The target is human ubiquinone biosynthesis protein COQ4 homolog, mitochondrial (COQ4): SDGAGPLYSHHLPTSPLQKGLLAAGSAAMALYNPYRHDMVAVLGETTGHRTLKVLRDQMRRDPEGAQILQERPRISTSTLDLGKLQSLPEGSLGREYLRFLDVNRVSPDTRAPTRFVDDEELAYVIQRYREVHDMLHTLLGMPTNILGEIVVKWFEAVQTGLPMCILGAFFGPIRLGAQSLQVLVSELIPWAVQNGRRAPCVLNLYYERRWEQSLRALREELGITAPPMHVQGLA

The starting antibody Fv, numbered sequentially along each chain, is: VH: QVQLVQSGAEVKKPGASVKVSCKASGYTFTEYYMHWVRQAPGQGLEWMGFINPNTGGSKYAQNFQDRVTMTRDTSISTAYMELSRLRSDDTAVYYCAREGKTNTVWGYFDYWGQGTTVTVSS VL: DIVMSQSPSSLSASVGDRVTITCKSSQSVLYSRNNKNWLAWYQQKPGKSPKLLIYWASTRESGVPDRFSGSGSGTDFTLTISSLQPEDFATYYCQQHYSWYTFGQGTKLEIK

Co-folded model of the target and the binder:
């Protein structure tokens, strides 16, 4: 290195023009295929700077949030003890998270590394958000189908204010059939918005220290109510 | 039964380093944070820092930031604290302490080692 | 950093007396999400390691006699020994764990 090494692993510095092009392109691709998580990641990284600062600042003021920012925990195959999670009681956060991964055939390692955020601490914040996104599915009781993802995006938009969450929440429904759209608008969005406003910031939860906690008890602590219906069969 | 057994007393000269060990037993070492707290003769307790034995991650109190290193060896359930560039005012008893936890509250110290006396004198 | 101030610095009392020790934090240690005060009390007898007495400001650790009680909230906390026993000769420390970790300077209790 020439002494000006990268701000963090995988960082790709970009000009404002390049960020604009990446934001527009990634937004278009993510709207076309909501399962393009790599494009959602690019969109979040190129558009989220101000919102990430707000999120980071509030994390610093919260006892758990400050510990998360200090310790920089990661949720990945290399950091999780899957055998331990399997041994936990039914209904615990860790056991239900593992079941979510298994049922939906996803891995904590499928997320792209953060590349386009030009501040090391803010890059951690968006990386943390991505890593805990599956916890939000678990907390809210939402599957990874299109309808479930949209519901989670509405919750995240209220909680975080991230532009990518707002775009996903607002434009994601374009891909739904009429029945799913009606249920989304009449039942699921009101539920997601209410819970997003009531619950404390979910980035301030140190999930790795809470694996043994009952999911029911955690929902009660956060003020998260049961979803109005099972979403798994509707998308 | 939870037990924390520390290494024996040390006598050091100014400028040297000391490494104190803390061997844990009676619980799963990697599930609980380990803290280090010192107490100078006739003085109160002073928090030095912690290590997460699962990840090796640590945080040090500002007063010690440039002189202390906390490590662990999970294969033998042992935490270490090394203090470098010793001064005479580093003479103290050094304790390891396990952070207690519930699912919703942590940061209090439920079990303590017996203490290791470090004397720094010329 | 949250500064913890204890008073008195020392006191003498007789067996059977009711004793109170106070601890004041420079900032609130009440965590609003769970309504718990992140404050602990320790006892340290001469030549021994500290021993946890009270966590969450008012919850007794297992094996701690009923005569020890903690109270208070926010910034002002009290440790009370309702009927002092000879074995209670010790130094008592409060500790906050709301924002990192700091101890009070200690209160030395001497039995007359």
């Amino acid at each position: 290195s020439d002494g000006a090494g990268p701000l963090y692993s995988h960082h790709l510095p970009t000009s404002p023009l390049q960020k604009g092009l990446l934001a527009a392109g990634s937004a278009a691709m993510a709207l076309y295929n909501p399962y393009r998580h790599d494009m959602v990641a690019v969109l979040g990284e190129t558009t989220g700077h101000r919102t990430l600062k707000v999120l980071r600042d509030q994390m610093r003021r919260d006892p758990e949030g400050a510990q998360i920012l200090q310790e920089r925990p990661r949720i990945s195959t290399s950091t999780l003890d899957l055998g331990k999670l399997q041994s936990l009681p039914e209904g615990s956060l860790g056991r239900e998270y593992l079941r979510f991964l298994d049922v939906n055939r996803v891995s904590p390692d499928t997320r792209a590394p953060t590349r386009f955020v030009d501040d090391e601490e803010l890059a951690y914040v968006i990386q943390r958000y991505r890593e805990v996104h599956d916890m939000l599915h678990t907390l809210l009781g939402m599957p990874t189908n299109i309808l479930g993802e949209i519901v989670v995006k509405w919750f995240e938009a209220v909680q975080t204010g991230l532009p990518m969450c707002i775009l996903g929440a607002f434009f994601g429904p374009i891909r739904l059939g009429a029945q799913s759209l009606q249920v989304l608008v009449s039942e699921l969005i009101p539920w997601a918005v209410q819970n997003g406003r009531r619950a404390p910031c979910v980035l301030n939860l140190y999930y790795e220290r809470r694996w043994e906690q009952s999911l029911r008890a955690l929902r009660e602590e956060l003020g998260i109510t049961a979803p109005p219906m099972h979403v798994q069969g509707l998308a | 039964q939870v037990q924390l057994v520390q290494s024996g007393a040390e006598v050091k000269k100014p400028g040297a380093s000391v490494k104190v060990s803390c061997k844990a037993s009676g619980y799963t070492f990697t599930e609980y944070y380990m803290h280090w707290v010192r107490q100078a003769p006739g003085q109160g307790l002073e928090w030095m820092g912690f290590i997460n034995p699962n990840t090796g991650g640590s945080k040090y109190a500002q007063n010690f930031q440039d002189r202390v290193t906390m490590t662990r060896d999970t294969s033998i359930s042992t935490a270490y604290m090394e203090l470098s560039r010793l001064r005479s005012d580093d003479t103290a008893v050094y304790y390891c302490a396990r952070e207690g936890k519930t699912n919703t509250v942590w940061g209090y110290f439920d079990y303590w080692g017996q203490g290791t006396t470090v004397t720094v004198s010329s | 950093d949250i500064v913890m101030s204890q008073s008195p610095s020392s006191l003498s009392a007789s067996v059977g007396d009711r004793v109170t020790i106070t601890c004041k934090s420079s900032q609130s240690v009440l965590y609003s999400r769970n309504n718990k005060n992140w404050l602990a009390w320790y006892q340290q007898k001469p030549g021994k390691s500290p021993k946890l007495l009270i966590y969450w400001a008012s919850t007794r650790e297992s094996g701690v006699p009923d005569r020890f009680s903690g109270s208070g909230s926010g910034t002002d906390f009290t440790l009370t020994i309702s009927s002092l026993q000879p074995e209670d000769f010790a130094t008592y420390y409060c500790q906050q764990h709301y924002s990192w970790y700091t101890f009070g300077q200690g209160t030395k209790l001497e039995i007359k």

All structures and binding outcomes here are computed, not measured.

## Design 1

H:Lys59→Gln replaces a CDR-H2 lysine that rests against target Gln70 (H: and L: mark the heavy and light chains; unprefixed residues are COQ4's). The design greatly underperforms the start in silico. No reliable binding pose emerges, suggesting that lysine's charge or reach matters here.

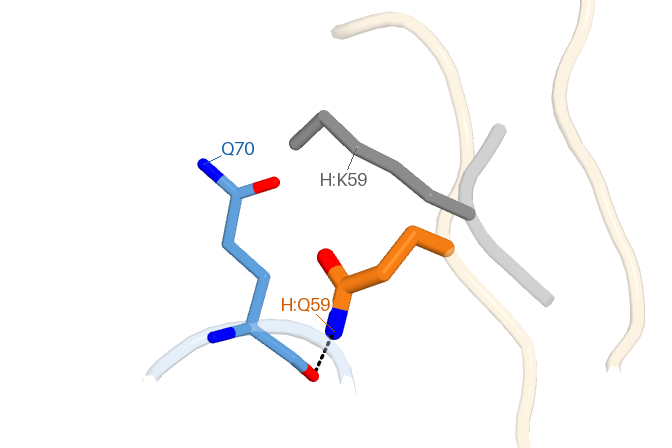
H:Lys59→Gln is shown with Gln70, with the old side chain gray, the new one orange and the target blue. Throughout, dashed lines are the polar contacts of just the one model drawn; the text goes by what most predictions agree on, which may be fewer bonds.

## Design 2

H:Ser58→Val, H:Asn103→Glu and L:Trp100→Met are combined. The serine grazes Gln70, the asparagine contacts Gln213, and the tryptophan covers Ala66, Gln67 and Gln70. Predicted binding is much weaker than for the start, and the pose is uncertain. Losing the broad ring against this helix may contribute, but no substitution is isolated.

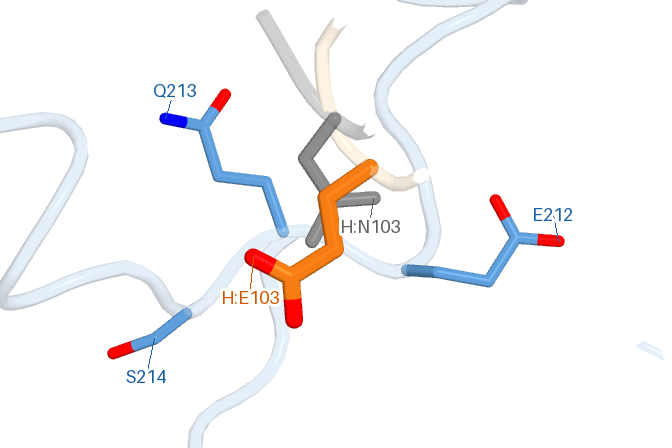
H:Asn103→Glu is shown with Glu212, Gln213 and Ser214.

## Design 3

L:Arg33→Lys accompanies H:Lys59→Gln, at the Gln70 contact. The CDR-L1 arginine forms salt bridges with Glu64 and Glu221 and lies against Pro200 and Leu205. This pair underperforms the start by a wide margin in silico, with no dependable pose. Because H:Lys59→Gln does so alone, the light-chain substitution's effect is unknown.

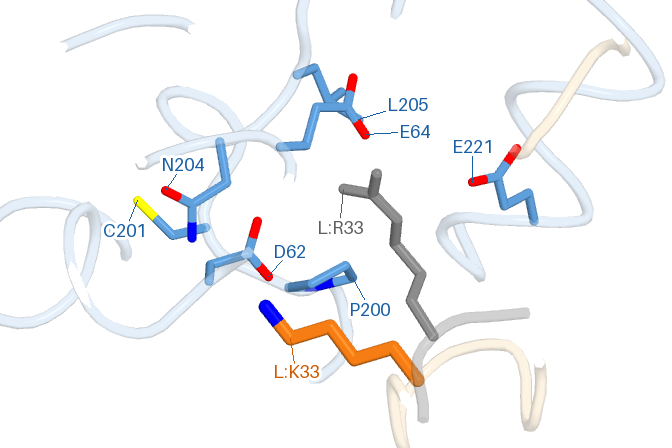
L:Arg33→Lys is shown with target residues including Glu64, Pro200, Leu205 and Glu221.

## Design 4

The substitutions are H:Glu31→Asp, H:Ser58→Thr and H:Val105→Tyr. The glutamate pairs with Lys84, the serine brushes Gln70, and the valine has no stable target contact. The design outperforms the start in silico, and all three are carried forward.

H:Asp31 keeps the salt bridge, H:Thr58 gains a backbone hydrogen bond with Gln70, and L:Trp38 now meets Pro63, while H:Tyr105 makes no lasting contact in this model. The loops may sit more favorably, though no single substitution can be credited.

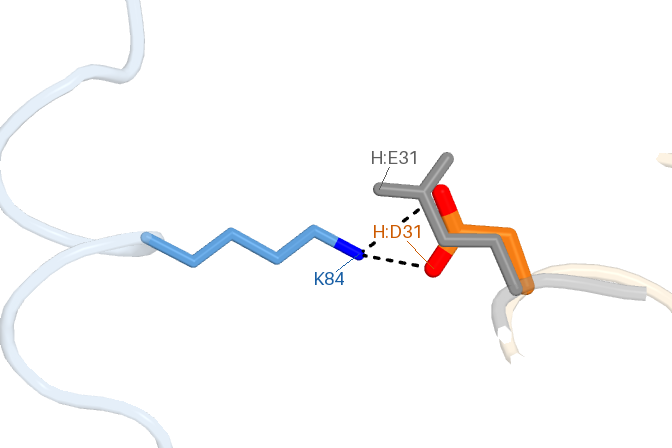
H:Glu31→Asp is shown with Lys84.

## Design 5

H:Asp31→Glu and H:Thr58→Ser restore starting residues, alongside H:Lys59→Arg. The aspartate pairs with Lys84, and the threonine and lysine both engage Gln70. The design is predicted to bind far more weakly than design 4, the best design so far. Its pose is unresolved. Positive charge alone may not suffice at H:59, but the reversions confound that reading.

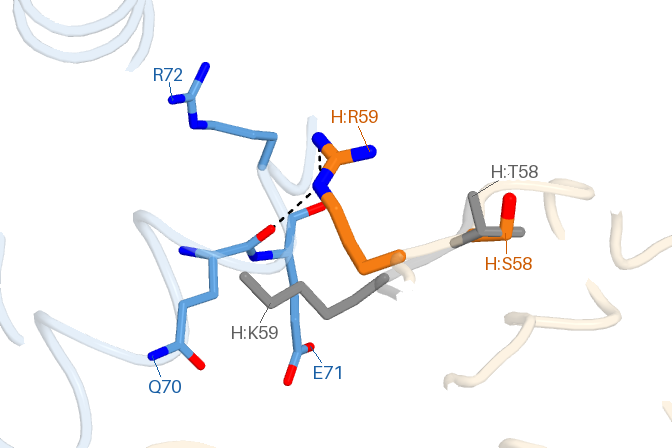
H:Lys59→Arg and H:Thr58→Ser are shown with Gln70, Glu71 and Arg72, with the previous binder overlaid on the new pose.

## Design 6

H:Asp31→Glu and H:Thr58→Ser, at the Lys84 and Gln70 contacts, now accompany H:Lys101→Gln, which replaces the CDR-H3 salt-bridge partner of Glu212. In silico, the combination severely underperforms design 4 and cannot be placed reliably. Losing the charge pair is a plausible cause, as are the reversions shared with design 5.

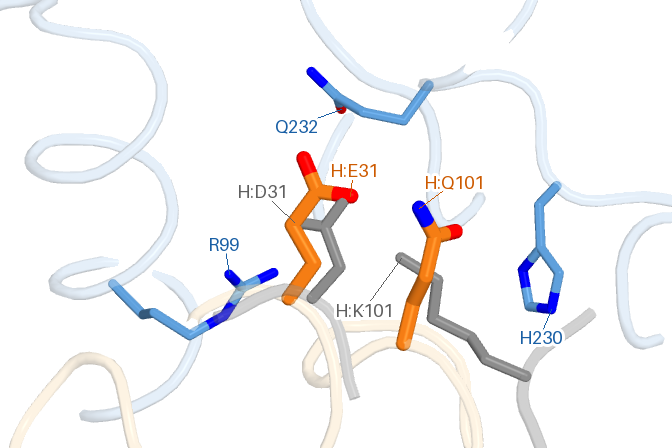
H:Lys101→Gln and H:Asp31→Glu are shown with target Arg99, His230 and Gln232, with the previous binder overlaid on the new pose.

## Design 7

H:Phe50→Lys exchanges a CDR-H2 ring lying against Glu71 for a flexible cation. Much weaker binding is predicted than for design 4. The lysine forms a salt bridge with Glu71 but sits near the like charge of Arg209. The H:Tyr33–Tyr206 and H:Thr58–Gln70 hydrogen bonds and the H:Lys101–Glu212 salt bridge disappear. Repulsion and loss of the ring probably outweigh the new contacts.

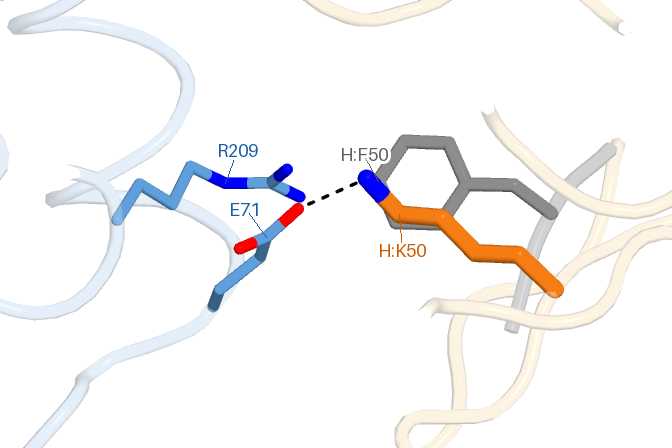
H:Phe50→Lys is shown with Glu71 and Arg209.

## Design 8

H:Phe50→Tyr adds a hydroxyl to the same ring beside Glu71. This design is predicted to bind more tightly than design 4, and the substitution is kept. Tyrosine preserves the packing and adds a hydrogen bond to Glu71. Unlike lysine, it engages the carboxylate without bringing positive charge near Arg209, which likely explains the difference.

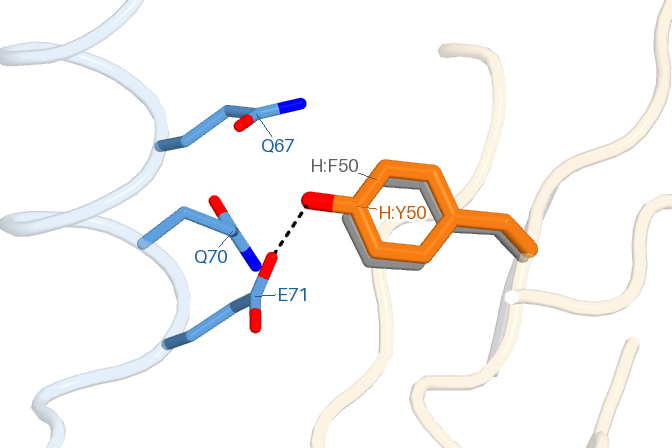
H:Phe50→Tyr is shown with Gln67, Gln70 and Glu71.

## Design 9

H:Glu99→Trp replaces the CDR-H3 acid that forms a salt bridge with Arg209. The result greatly underperforms design 8 in silico and yields no trustworthy pose. A bulky neutral ring cannot balance the arginine's charge and may also crowd the site.

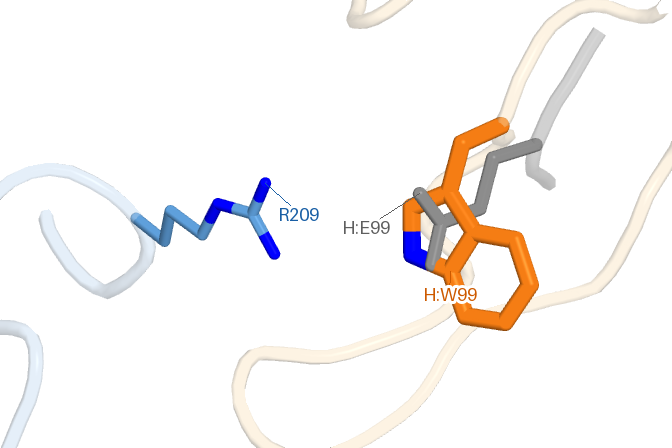
H:Glu99→Trp is shown with Arg209.

## Design 10

L:Tyr98→Val shrinks a CDR-L3 side chain that leans on Pro63. Predicted binding is essentially unchanged, and design 8 remains the best design so far. Valine scarcely reaches Pro63, and L:Trp38 loses its contact there, while H:Tyr33 gains packing against Gln67 and L:Arg33 against Asn204 and Leu205. These shifts may offset one another.

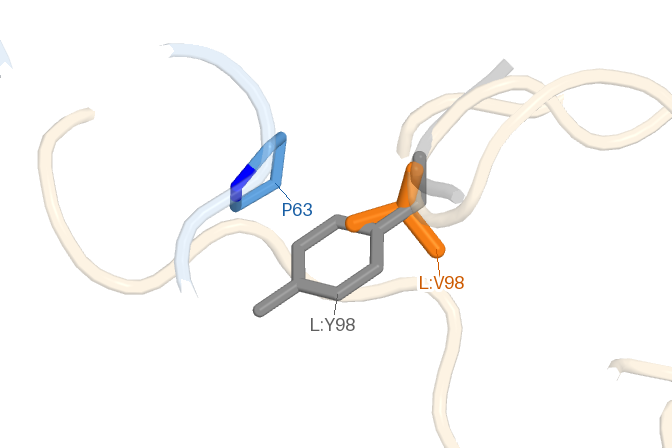
L:Tyr98→Val is shown with Pro63.

## Design 11

L:Trp38→Tyr puts a smaller aromatic at a CDR-L1 contact with Pro63. It outperforms design 8 in silico and is carried forward. Tyrosine still meets Pro63, while H:Thr104 gains packing against Arg210 and Glu212 and a hydrogen bond to Gln213. The benefit may be indirect, with the smaller ring letting CDR-H3 settle against that target loop.

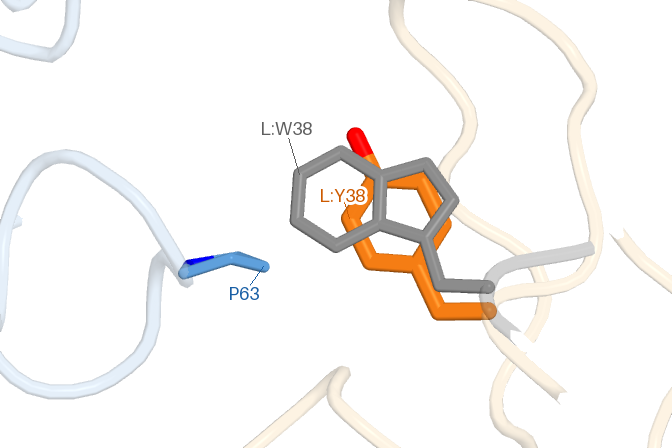
L:Trp38→Tyr is shown with Pro63.

## Design 12

H:Lys59→Tyr introduces a ring where lysine lies along Gln70. The design is predicted to bind more weakly than design 11. Tyrosine maintains the Gln70 contact, but H:Thr104 loses its packing against Arg210, Glu212 and Gln213. As with glutamine, the missing charge may matter, although the local contacts do not explain the CDR-H3 change.

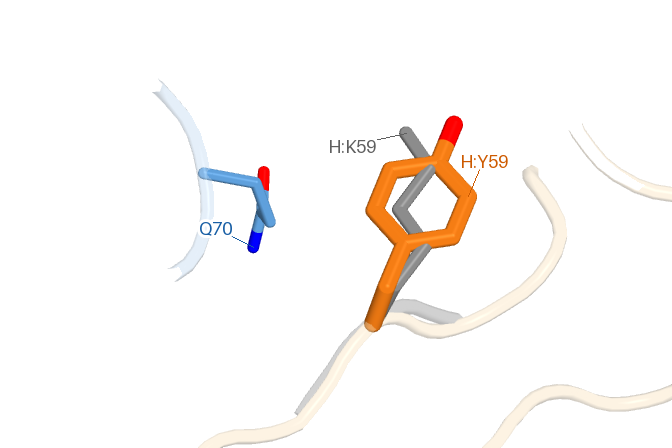
H:Lys59→Tyr is shown with Gln70.

## Design 13

H:Asn52→Arg lengthens a CDR-H2 residue that hydrogen-bonds to Glu71. In silico, it performs about level with design 11 and is not retained. Arginine forms a salt bridge with Glu71 and a hydrogen bond to its backbone. However, the H:Asp31–Lys84 salt bridge, H:Tyr33–Tyr206 hydrogen bond and H:Tyr50–Glu71 packing are lost, apparently cancelling the gain.

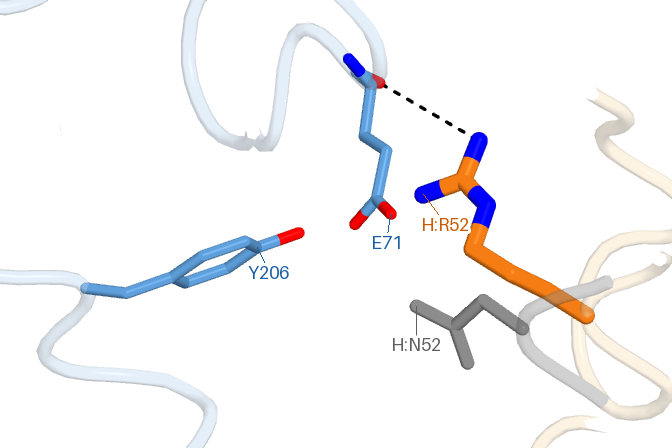
H:Asn52→Arg is shown with Glu71 and Tyr206.

## Design 14

H:Tyr33→Trp, H:Asn52→Tyr and H:Thr104→Gln are made together. The original tyrosine hydrogen-bonds to Glu71 and Tyr206, the asparagine to Glu71, and the threonine to Arg210 and Gln213. The combination underperforms design 11 in silico.

H:Trp33 keeps the hydrogen bond to Glu71 but not to Tyr206, H:Tyr52 only skims Glu71, and H:Gln104 has no persistent contact. Neighboring H:Tyr105 also loses the hold on Glu221 that it has in design 11. These larger side chains may fit the polar network poorly, but their effects cannot be separated.

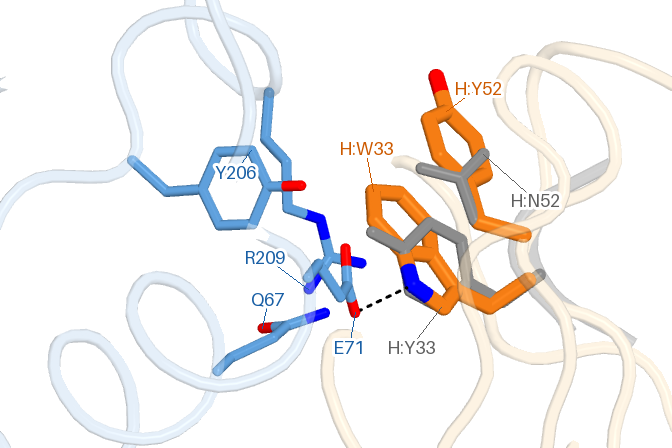
H:Tyr33→Trp and H:Asn52→Tyr are shown with Gln67, Glu71, Tyr206 and Arg209.

## Final design and target preferences

Design 11 is the best overall and is predicted to bind far more tightly than the start, with a confidently modelled interface. It carries H:Glu31→Asp, H:Phe50→Tyr, H:Ser58→Thr, H:Val105→Tyr and L:Trp38→Tyr.

Its sequence is: VH: QVQLVQSGAEVKKPGASVKVSCKASGYTFTDYYMHWVRQAPGQGLEWMGYINPNTGGTKYAQNFQDRVTMTRDTSISTAYMELSRLRSDDTAVYYCAREGKTNTYWGYFDYWGQGTTVTVSS VL: DIVMSQSPSSLSASVGDRVTITCKSSQSVLYSRNNKNYLAWYQQKPGKSPKLLIYWASTRESGVPDRFSGSGSGTDFTLTISSLQPEDFATYYCQQHYSWYTFGQGTKLEIK

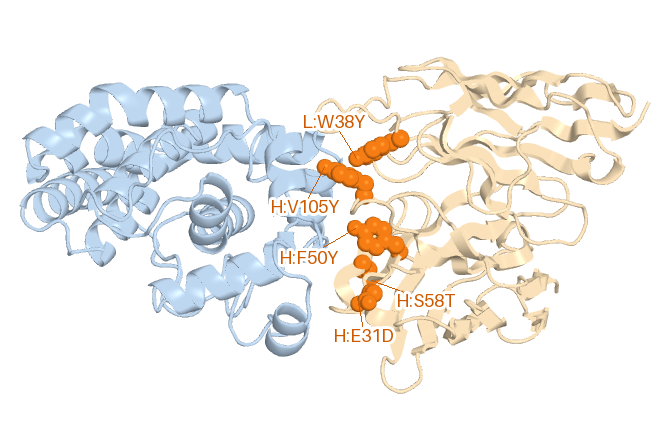
The final complex shows COQ4 in pale blue and the binder in pale orange, with side chains that differ from the start as orange spheres.

The predictions favor aromatic side chains along the target's Pro63–Glu71 helix: L:Tyr31 and L:Tyr38 at Pro63, L:Trp100 and H:Trp106 around Gln67, and H:Tyr33 and H:Tyr50 as neutral hydrogen-bond donors to Glu71. Around them, the modelled interface matches charges, pairing H:Glu99 with Arg209, H:Asp31 with Lys84, H:Lys101 with Glu212, and L:Arg33 with Glu64 and Glu221. Compact polar residues at H:52, H:58 and H:104 supply further hydrogen bonds.

Single substitutions give the clearest support to tyrosine at H:50 and L:38, lysine at H:59 and glutamate at H:99, while L:98 tolerates valine and H:52 tolerates arginine without gain. The predictions disfavor replacing H:Lys59, putting a bulky neutral residue at H:99, and reaching for Glu71 with a positive charge at H:50, where Arg209 is close by.